Side-chain substitutions in a minibinder against Escherichia coli YbcY

The starting design is an 83-residue helical minibinder set against the putative uncharacterized protein YbcY.

Target sequence: MGVSNRLAWGCPTKEHLLPHFLEHLGNNHLDIGVGTGFYLTHVPESSLISLMDLNEASLNAASTRAGESKIKHKISHDVFEPYPAALHGQFDSISMSYLLHCLPGNISTKSCVIRNAAQALTDDGTLYGATILGDGVVHNSFGQKLMRIYNQKGIFSNTKDSEEGLTHILSEHFENVKTKVQGTVVMFSASGKK

Starting design: GITADELERRLDRAIGATDEQRQRLRRLFEAGDPAAFFAFLASLAAAAGDDEEAKRRLIEILSDAMDGFVERYGPDSFFNIDN

Computed backbone of the complex, before any changes:
């Protein structure tokens, strides 16, 4: 599981990314950028999950994989746009697992994505996730080739994404920011929304 | 480009590969299925535990095989390697 996480990015899923996801998971959680729904299959039955993605097929597949009883809302939404007011202050945890490196622009232009998510957190809530860096890290030969192909195809837009840049945009919106780099991946958590 | 014979020799140097492992590497490379080929190498890297040199050599094998797959099938062949 996670061929590229282990062999390209040096951040194996089960050893690093899954523990990170579960450590910050709250009781009323929003998962942004649902992917295949892998992390959701590990969520305890006591946690209530809402899903956000532009792709309805991804929302439906992830909901089915996680088990429909866990899923409160499936929300088709562009993370660059302000969230509907009904979502403000609702979630005690929000994850962005492997979202930011896929978003267009550079890390500074992604600040509004952080702001929009922060508005959806409760006062004590945590925003967290992981993203593949393009700056300030050393990619192995396989990772370099994937970075080139994915950026050329527009699947990634992360050549200038750095741990420092991420810390900066998180700190614009949160009092407490923690980051850890494993391989070429930064895992982050942010709390104390401003 | 890179041949199945060369990839087998590199696998042997990386992990002291068994006949079965070398045959499987060849079959997967020649079948033109990058996802299955990369999943096999990932399983070998996981099995290597804390042998960092073996893992580094497995990554180089994968990187060079990638050039062969891209040459034959185009860069789009890698969109699904983690599926």
């Amino acid at each position: 599981m996670g061929v590229s996480n282990r062999l390209a990015w040096g951040c194996p899923t089960k050893e690093h990314l899954l523990p990170h996801f579960l450590e910050h998971l709250g009781n009323n959680h929003l998962d942004i950028g649902v992917g295949t729904g892998f992390y959701l299959t590990h969520v305890p039955e006591s946690s209530l999950i809402s899903l956000m993605d532009l792709n309805e097929a991804s929302l439906n597949a992830a909901s089915t994989r996680a088990g429909e009883s866990k899923i409160k809302h499936k929300i088709s939404h562009d993370v660059f746009e302000p969230y509907p007011a009904a979502l403000h202050g609702q979630f005690d945890s929000i994850s962005m697992s492997y979202l930011l490196h896929c978003l267009p622009g550079n890390i500074s232009t992604k600040s509004c994505v952080i702001r929009n998510a922060a508005q959806a957190l409760t006062d004590d809530g945590t925003l967290y996730g992981a993203t593949i860096l393009g700056d300030g890290v050393v990619h192995n030969s396989f990772g370099q080739k994937l970075m080139r192909i994915y950026n050329q195809k527009g699947i990634f837009s992360n050549t200038k994404d750095s741990e420092e840049g991420l810390t900066h945009i998180l700190s614009e919106h949160f009092e407490n920011v923690k980051t850890k780099v494993q391989g070429t991946v930064v895992m982050f958590s942010a709390s104390g929304k401003k | 480009g890179i041949t199945a014979d060369e990839l087998e020799r590199r696998l042997d140097r990386a992990i002291g590969a068994t006949d079965e492992q070398r045959q499987r590497l060849r079959r997967l490379f020649e079948a033109g299925d990058p996802a299955a080929f990369f999943a096999f190498l990932a399983s070998l890297a996981a099995a290597a535990g804390d042998d960092e040199e073996a893992k580094r050599r497995l990554i180089e094998i994968l990187s060079d095989a990638m050039d062969g797959f891209v040459e034959r099938y185009g860069p789009d062949s890698f969109f699904n390697i983690d599926n």

Binder helix 3 lies against target V3, R6 and L7, helix 4 runs along target N140 to I149, and helix 5 reaches target I149 to I155. The binder's tail returns to target V3 and S4. All structures and binding effects described here are computed predictions, not laboratory measurements. Each mutant is compared with its parent, the best design so far.

1. Q: Binder P75, in helix 5, rests against target I149. What does P75G do?

A: Predicted affinity falls. Glycine keeps no steady contact with the target, and losing proline's rigid ring may also loosen this helix.

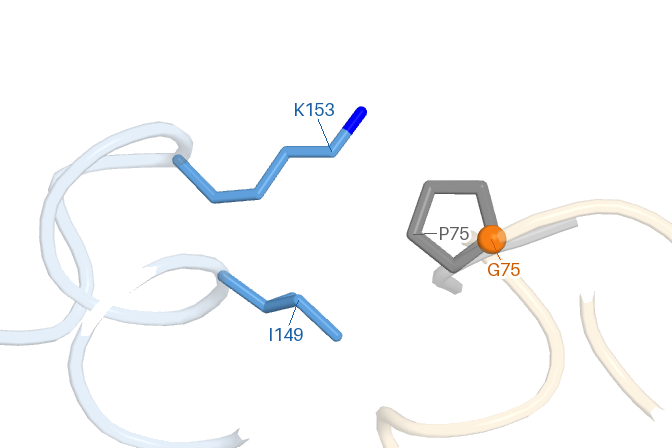
P75G beside target I149 and K153, with the old side chain gray, the new one orange and target residues blue. The close-ups each come from a single predicted structure, whose polar contacts are dashed; the text follows the consensus of the predictions, so the two can differ.

2. Q: Binder I81, in the tail, touches target L146. How does I81Y fare?

A: It is a poorer predicted binder. Tyrosine finds no lasting contact, suggesting that its larger, polar-tipped ring fits this hydrophobic spot badly.

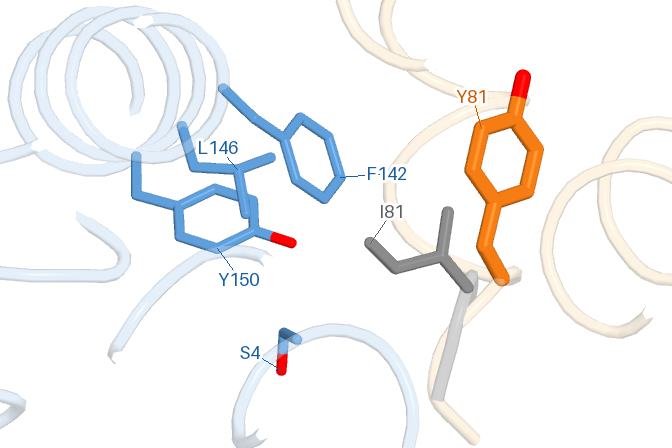
I81Y with target S4, F142, L146 and Y150.

3. Q: Binder E60, in helix 4, hydrogen-bonds to target S141. What follows from E60L?

A: The mutant scores below the parent. Leucine only grazes S141 and its side chain cannot hydrogen-bond, which probably explains the loss.

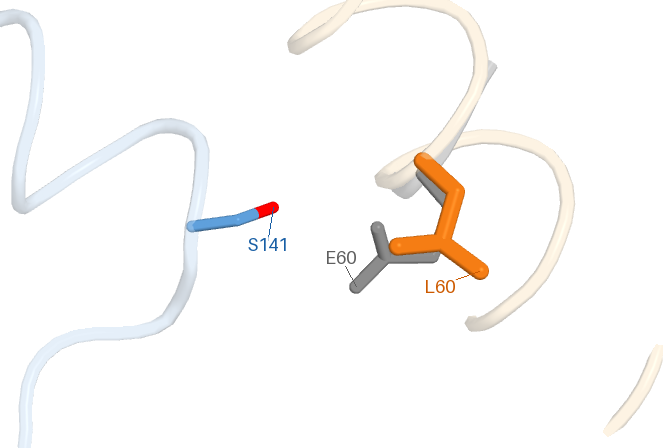
E60L beside target S141.

4. Q: Binder S63, in helix 4, hydrogen-bonds to target S141 and K145 and sits against F142. What about S63E?

A: Predicted affinity falls sharply. No reliable binding arrangement emerges, so the new contacts are unknown. A long, charged side chain plausibly cannot fit where serine does.

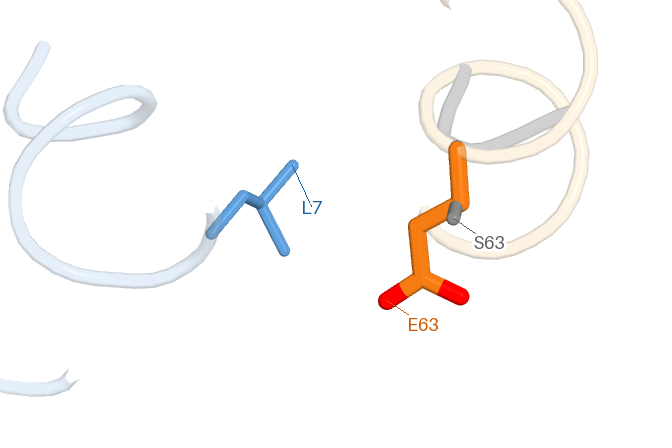
S63E with target L7, the old binder overlaid on the new pose.

5. Q: Back at binder P75, against target I149, what does P75I do?

A: It is predicted to bind more weakly. Isoleucine still touches I149, but the salt bridge from binder D76 to target K153 disappears. Taken with P75G, this suggests that proline's backbone shape matters.

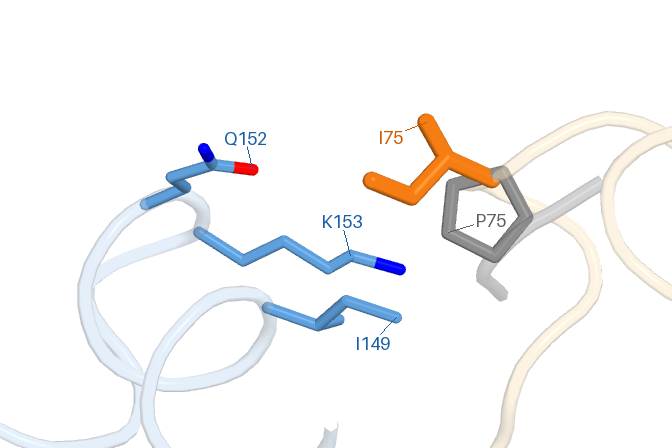
P75I with target I149, Q152 and K153.

6. Q: Binder L62, in helix 4, contacts target L7 and F142. How does L62E compare?

A: It scores below the parent. Glutamate touches the same residues, probably at the cost of burying a charge among hydrophobic groups, and binder A42 loses target V3 and L7.

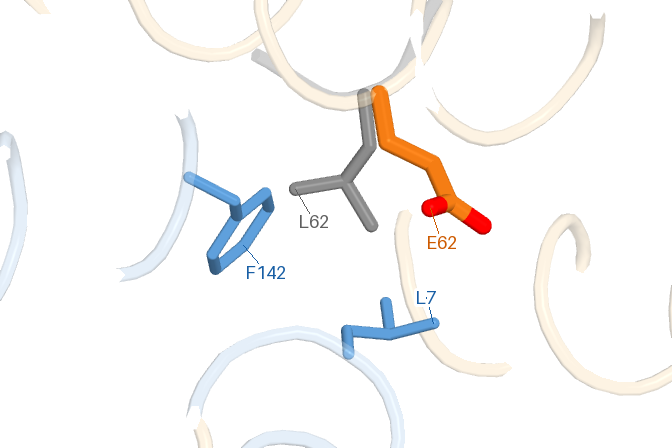
L62E with target L7 and F142.

7. Q: Binder A42, in helix 3, meets target V3 and L7. What comes of A42L?

A: Predicted affinity is about unchanged, and the parent stays. Leucine also reaches target R6, but the extra contact brings no evident benefit.

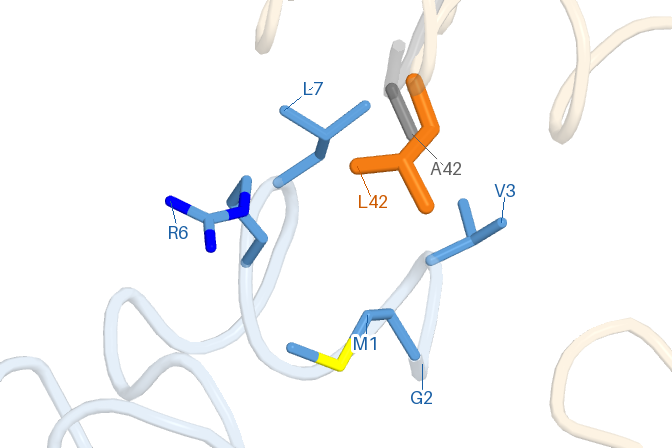
A42L with target V3, R6 and L7.

8. Q: Binder E60 has its hydrogen bond to target S141. What happens with E60F?

A: The mutant is a poorer predicted binder. The ring leans on S141, but neither it nor binder S63 now hydrogen-bonds there. As with E60L, nonpolar contact seems not to replace the polar bond.

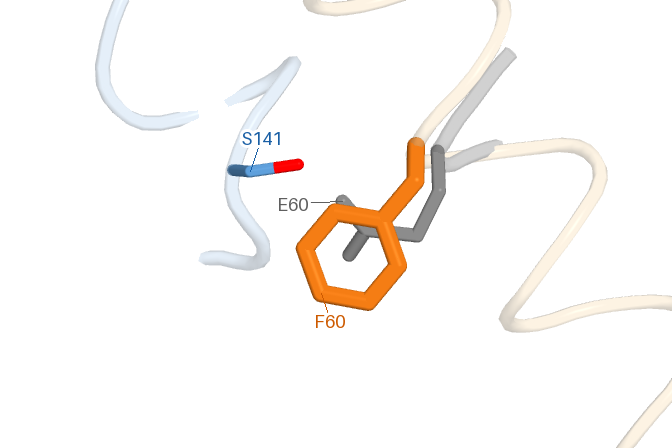
E60F beside target S141.

9. Q: Binder D67, in helix 4, forms a salt bridge with target K145. What does D67Y do?

A: It is predicted to bind far more weakly, and the binder can no longer be placed with confidence. Losing the charge pair, adding bulk, or both may be responsible.

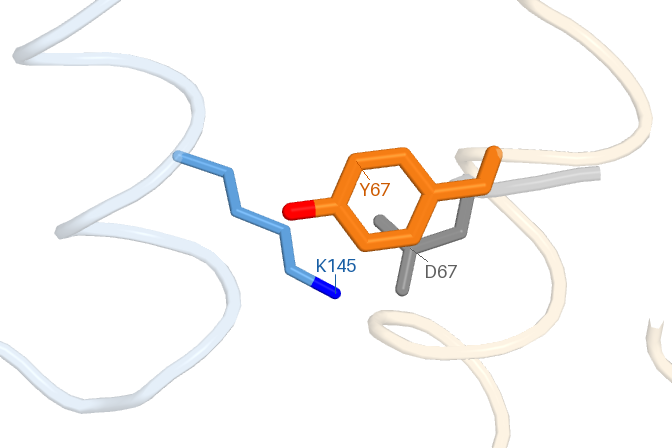
D67Y with target K145.

10. Q: Binder L62 lies against target L7 and F142. How does L62A fare?

A: Predicted affinity rises greatly, and this mutant becomes the parent. Alanine keeps only F142, while binder F38 and I59 gain target L7 and binder A45 gains target R6. The smaller side chain probably lets helices 3 and 4 settle closer to the target.

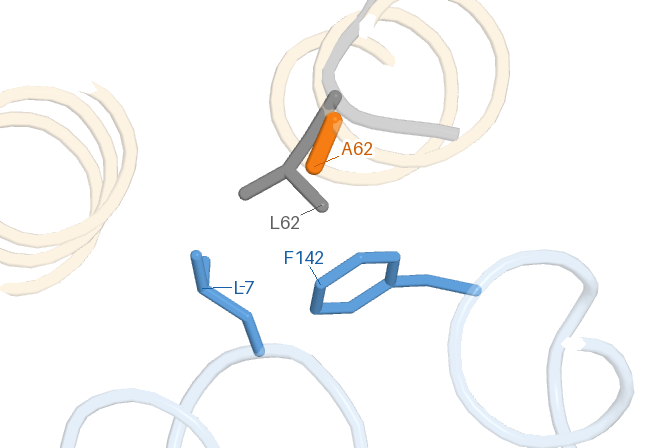
L62A with target L7 and F142.

11. Q: Binder D51, in a loop, has no steady target contact, while I59, in helix 4, touches target L7 and N140. What about D51S+I59V?

A: It scores level with the parent and is not kept. S51 stays off the interface and V59 retains both partners, so the shorter branched side chain seems adequate.

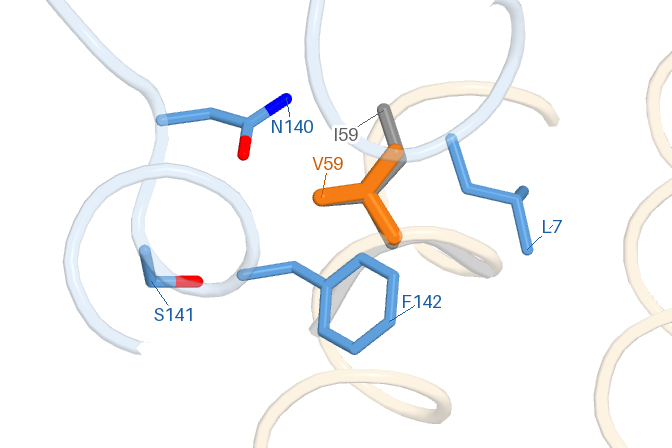
I59V with target L7, N140, S141 and F142.

12. Q: Binder I59 touches target L7 and N140, and binder A62 touches target F142. What follows from I59Q+A62I?

A: Predicted affinity drops. Glutamine hydrogen-bonds to N140 and the L7 backbone, and isoleucine contacts L7 and F142, but binder A42 and A45 lose target V3 and R6, respectively. Renewed bulk at 62 may push helix 3 away, though neither substitution is tested alone.

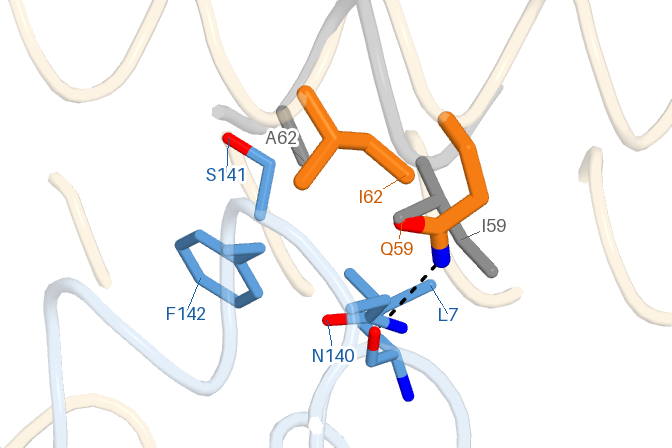
I59Q+A62I with target L7, N140, S141 and F142.

13. Q: Binder A46, in helix 3, touches target R6, and binder M66, in helix 4, spans target F142, K145, L146 and I149. How does A46E+M66L compare?

A: It is a slightly better predicted binder and becomes the parent. Glutamate forms a salt bridge with R6, although it approaches the like-charged target E15. Leucine keeps F142 and K145. The new charge pair may help, but the two effects cannot be separated.

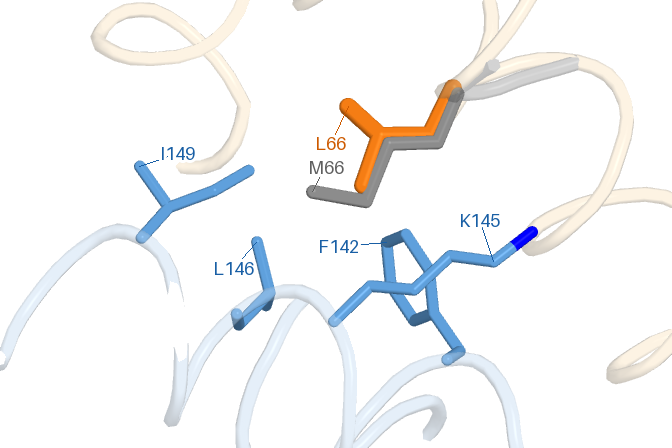
M66L with target F142, K145, L146 and I149.

14. Q: Binder A39, in helix 3, only brushes target V3. What does A39M do?

A: Predicted affinity holds about steady, so alanine stays. Methionine makes fuller contact with V3, but more hydrophobic surface here appears to add little.

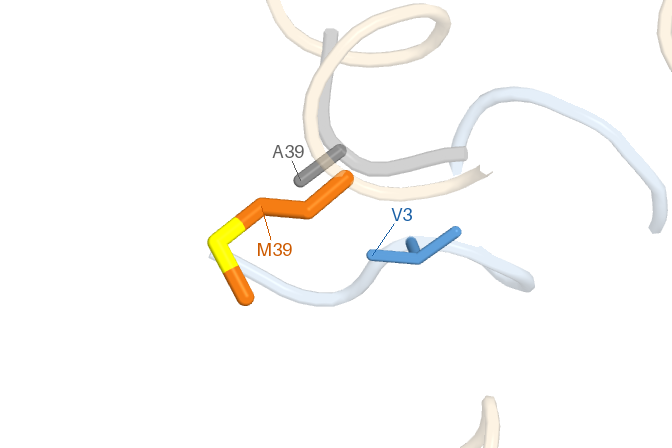
A39M beside target V3.

15. Q: In the parent, binder F78, in helix 5, makes only glancing contact with target Y150. What comes of F78V?

A: The mutant is predicted to bind slightly more tightly and is carried forward. V78 makes a backbone hydrogen bond to Y150, while binder L66 gains target L146 and binder F79 gains target I149. Removing the ring may let these neighbours seat better.

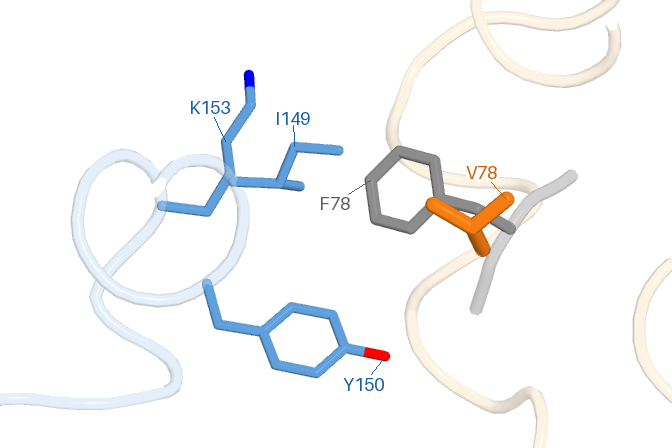
F78V with target I149, Y150 and K153.

16. Q: Binder E6, in helix 1, has no steady target contact, while binder E46 pairs with target R6 near target E15. What about E6Q+E46R?

A: It scores about the same as the parent, which stays. Q6 remains off the interface, and R46 still lies against target R6 despite their like charges. The contacts do not explain this tolerance, which casts doubt on the salt bridge's importance.

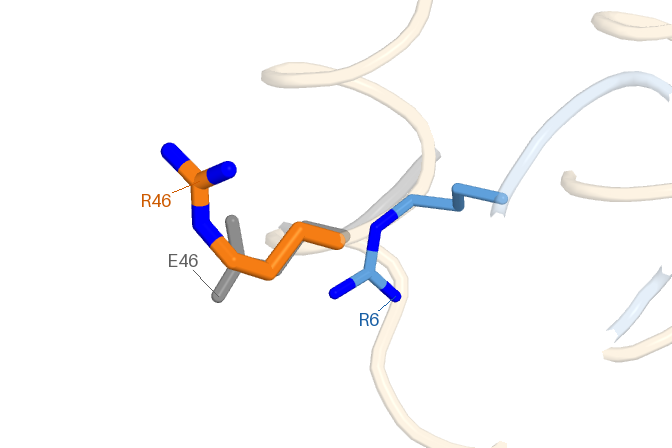
E46R beside target R6.

The best design overall is mutant 15, which carries A46E+L62A+M66L+F78V. It is predicted to bind far more tightly than the start, with a confidently modelled interface.

Final design: GITADELERRLDRAIGATDEQRQRLRRLFEAGDPAAFFAFLASLAEAAGDDEEAKRRLIEIASDALDGFVERYGPDSVFNIDN

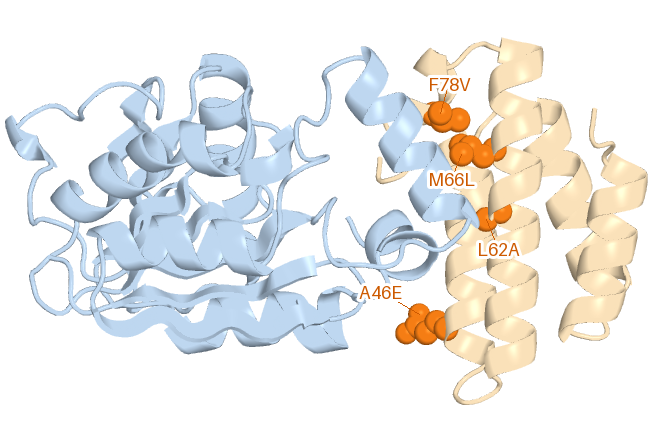
The whole final complex, with the target pale blue, the binder pale orange and side chains that differ from the start as orange spheres.

Against YbcY, the predictions favor a close fit of binder helix 4 over target L7 and F142. That calls for a small residue at binder position 62, where alanine gives the largest gain, flanked by aliphatic side chains at 59 and 66. They also favor precise polar partners for target S141 and K145: binder E60, a compact S63 and an acidic D67.

Around helix 5, the predictions prefer binder P75, valine slightly over phenylalanine at 78, and isoleucine over tyrosine at 81. Binder F79 and D82 also contact the target but are untested. Helix 3 is more permissive, accepting larger side chains at 39 and 42 and apparently either charge at 46. The changes to avoid are bulk or charge at 62 and 63, hydrophobic residues at 60, tyrosine at 67, and loss of the proline at 75.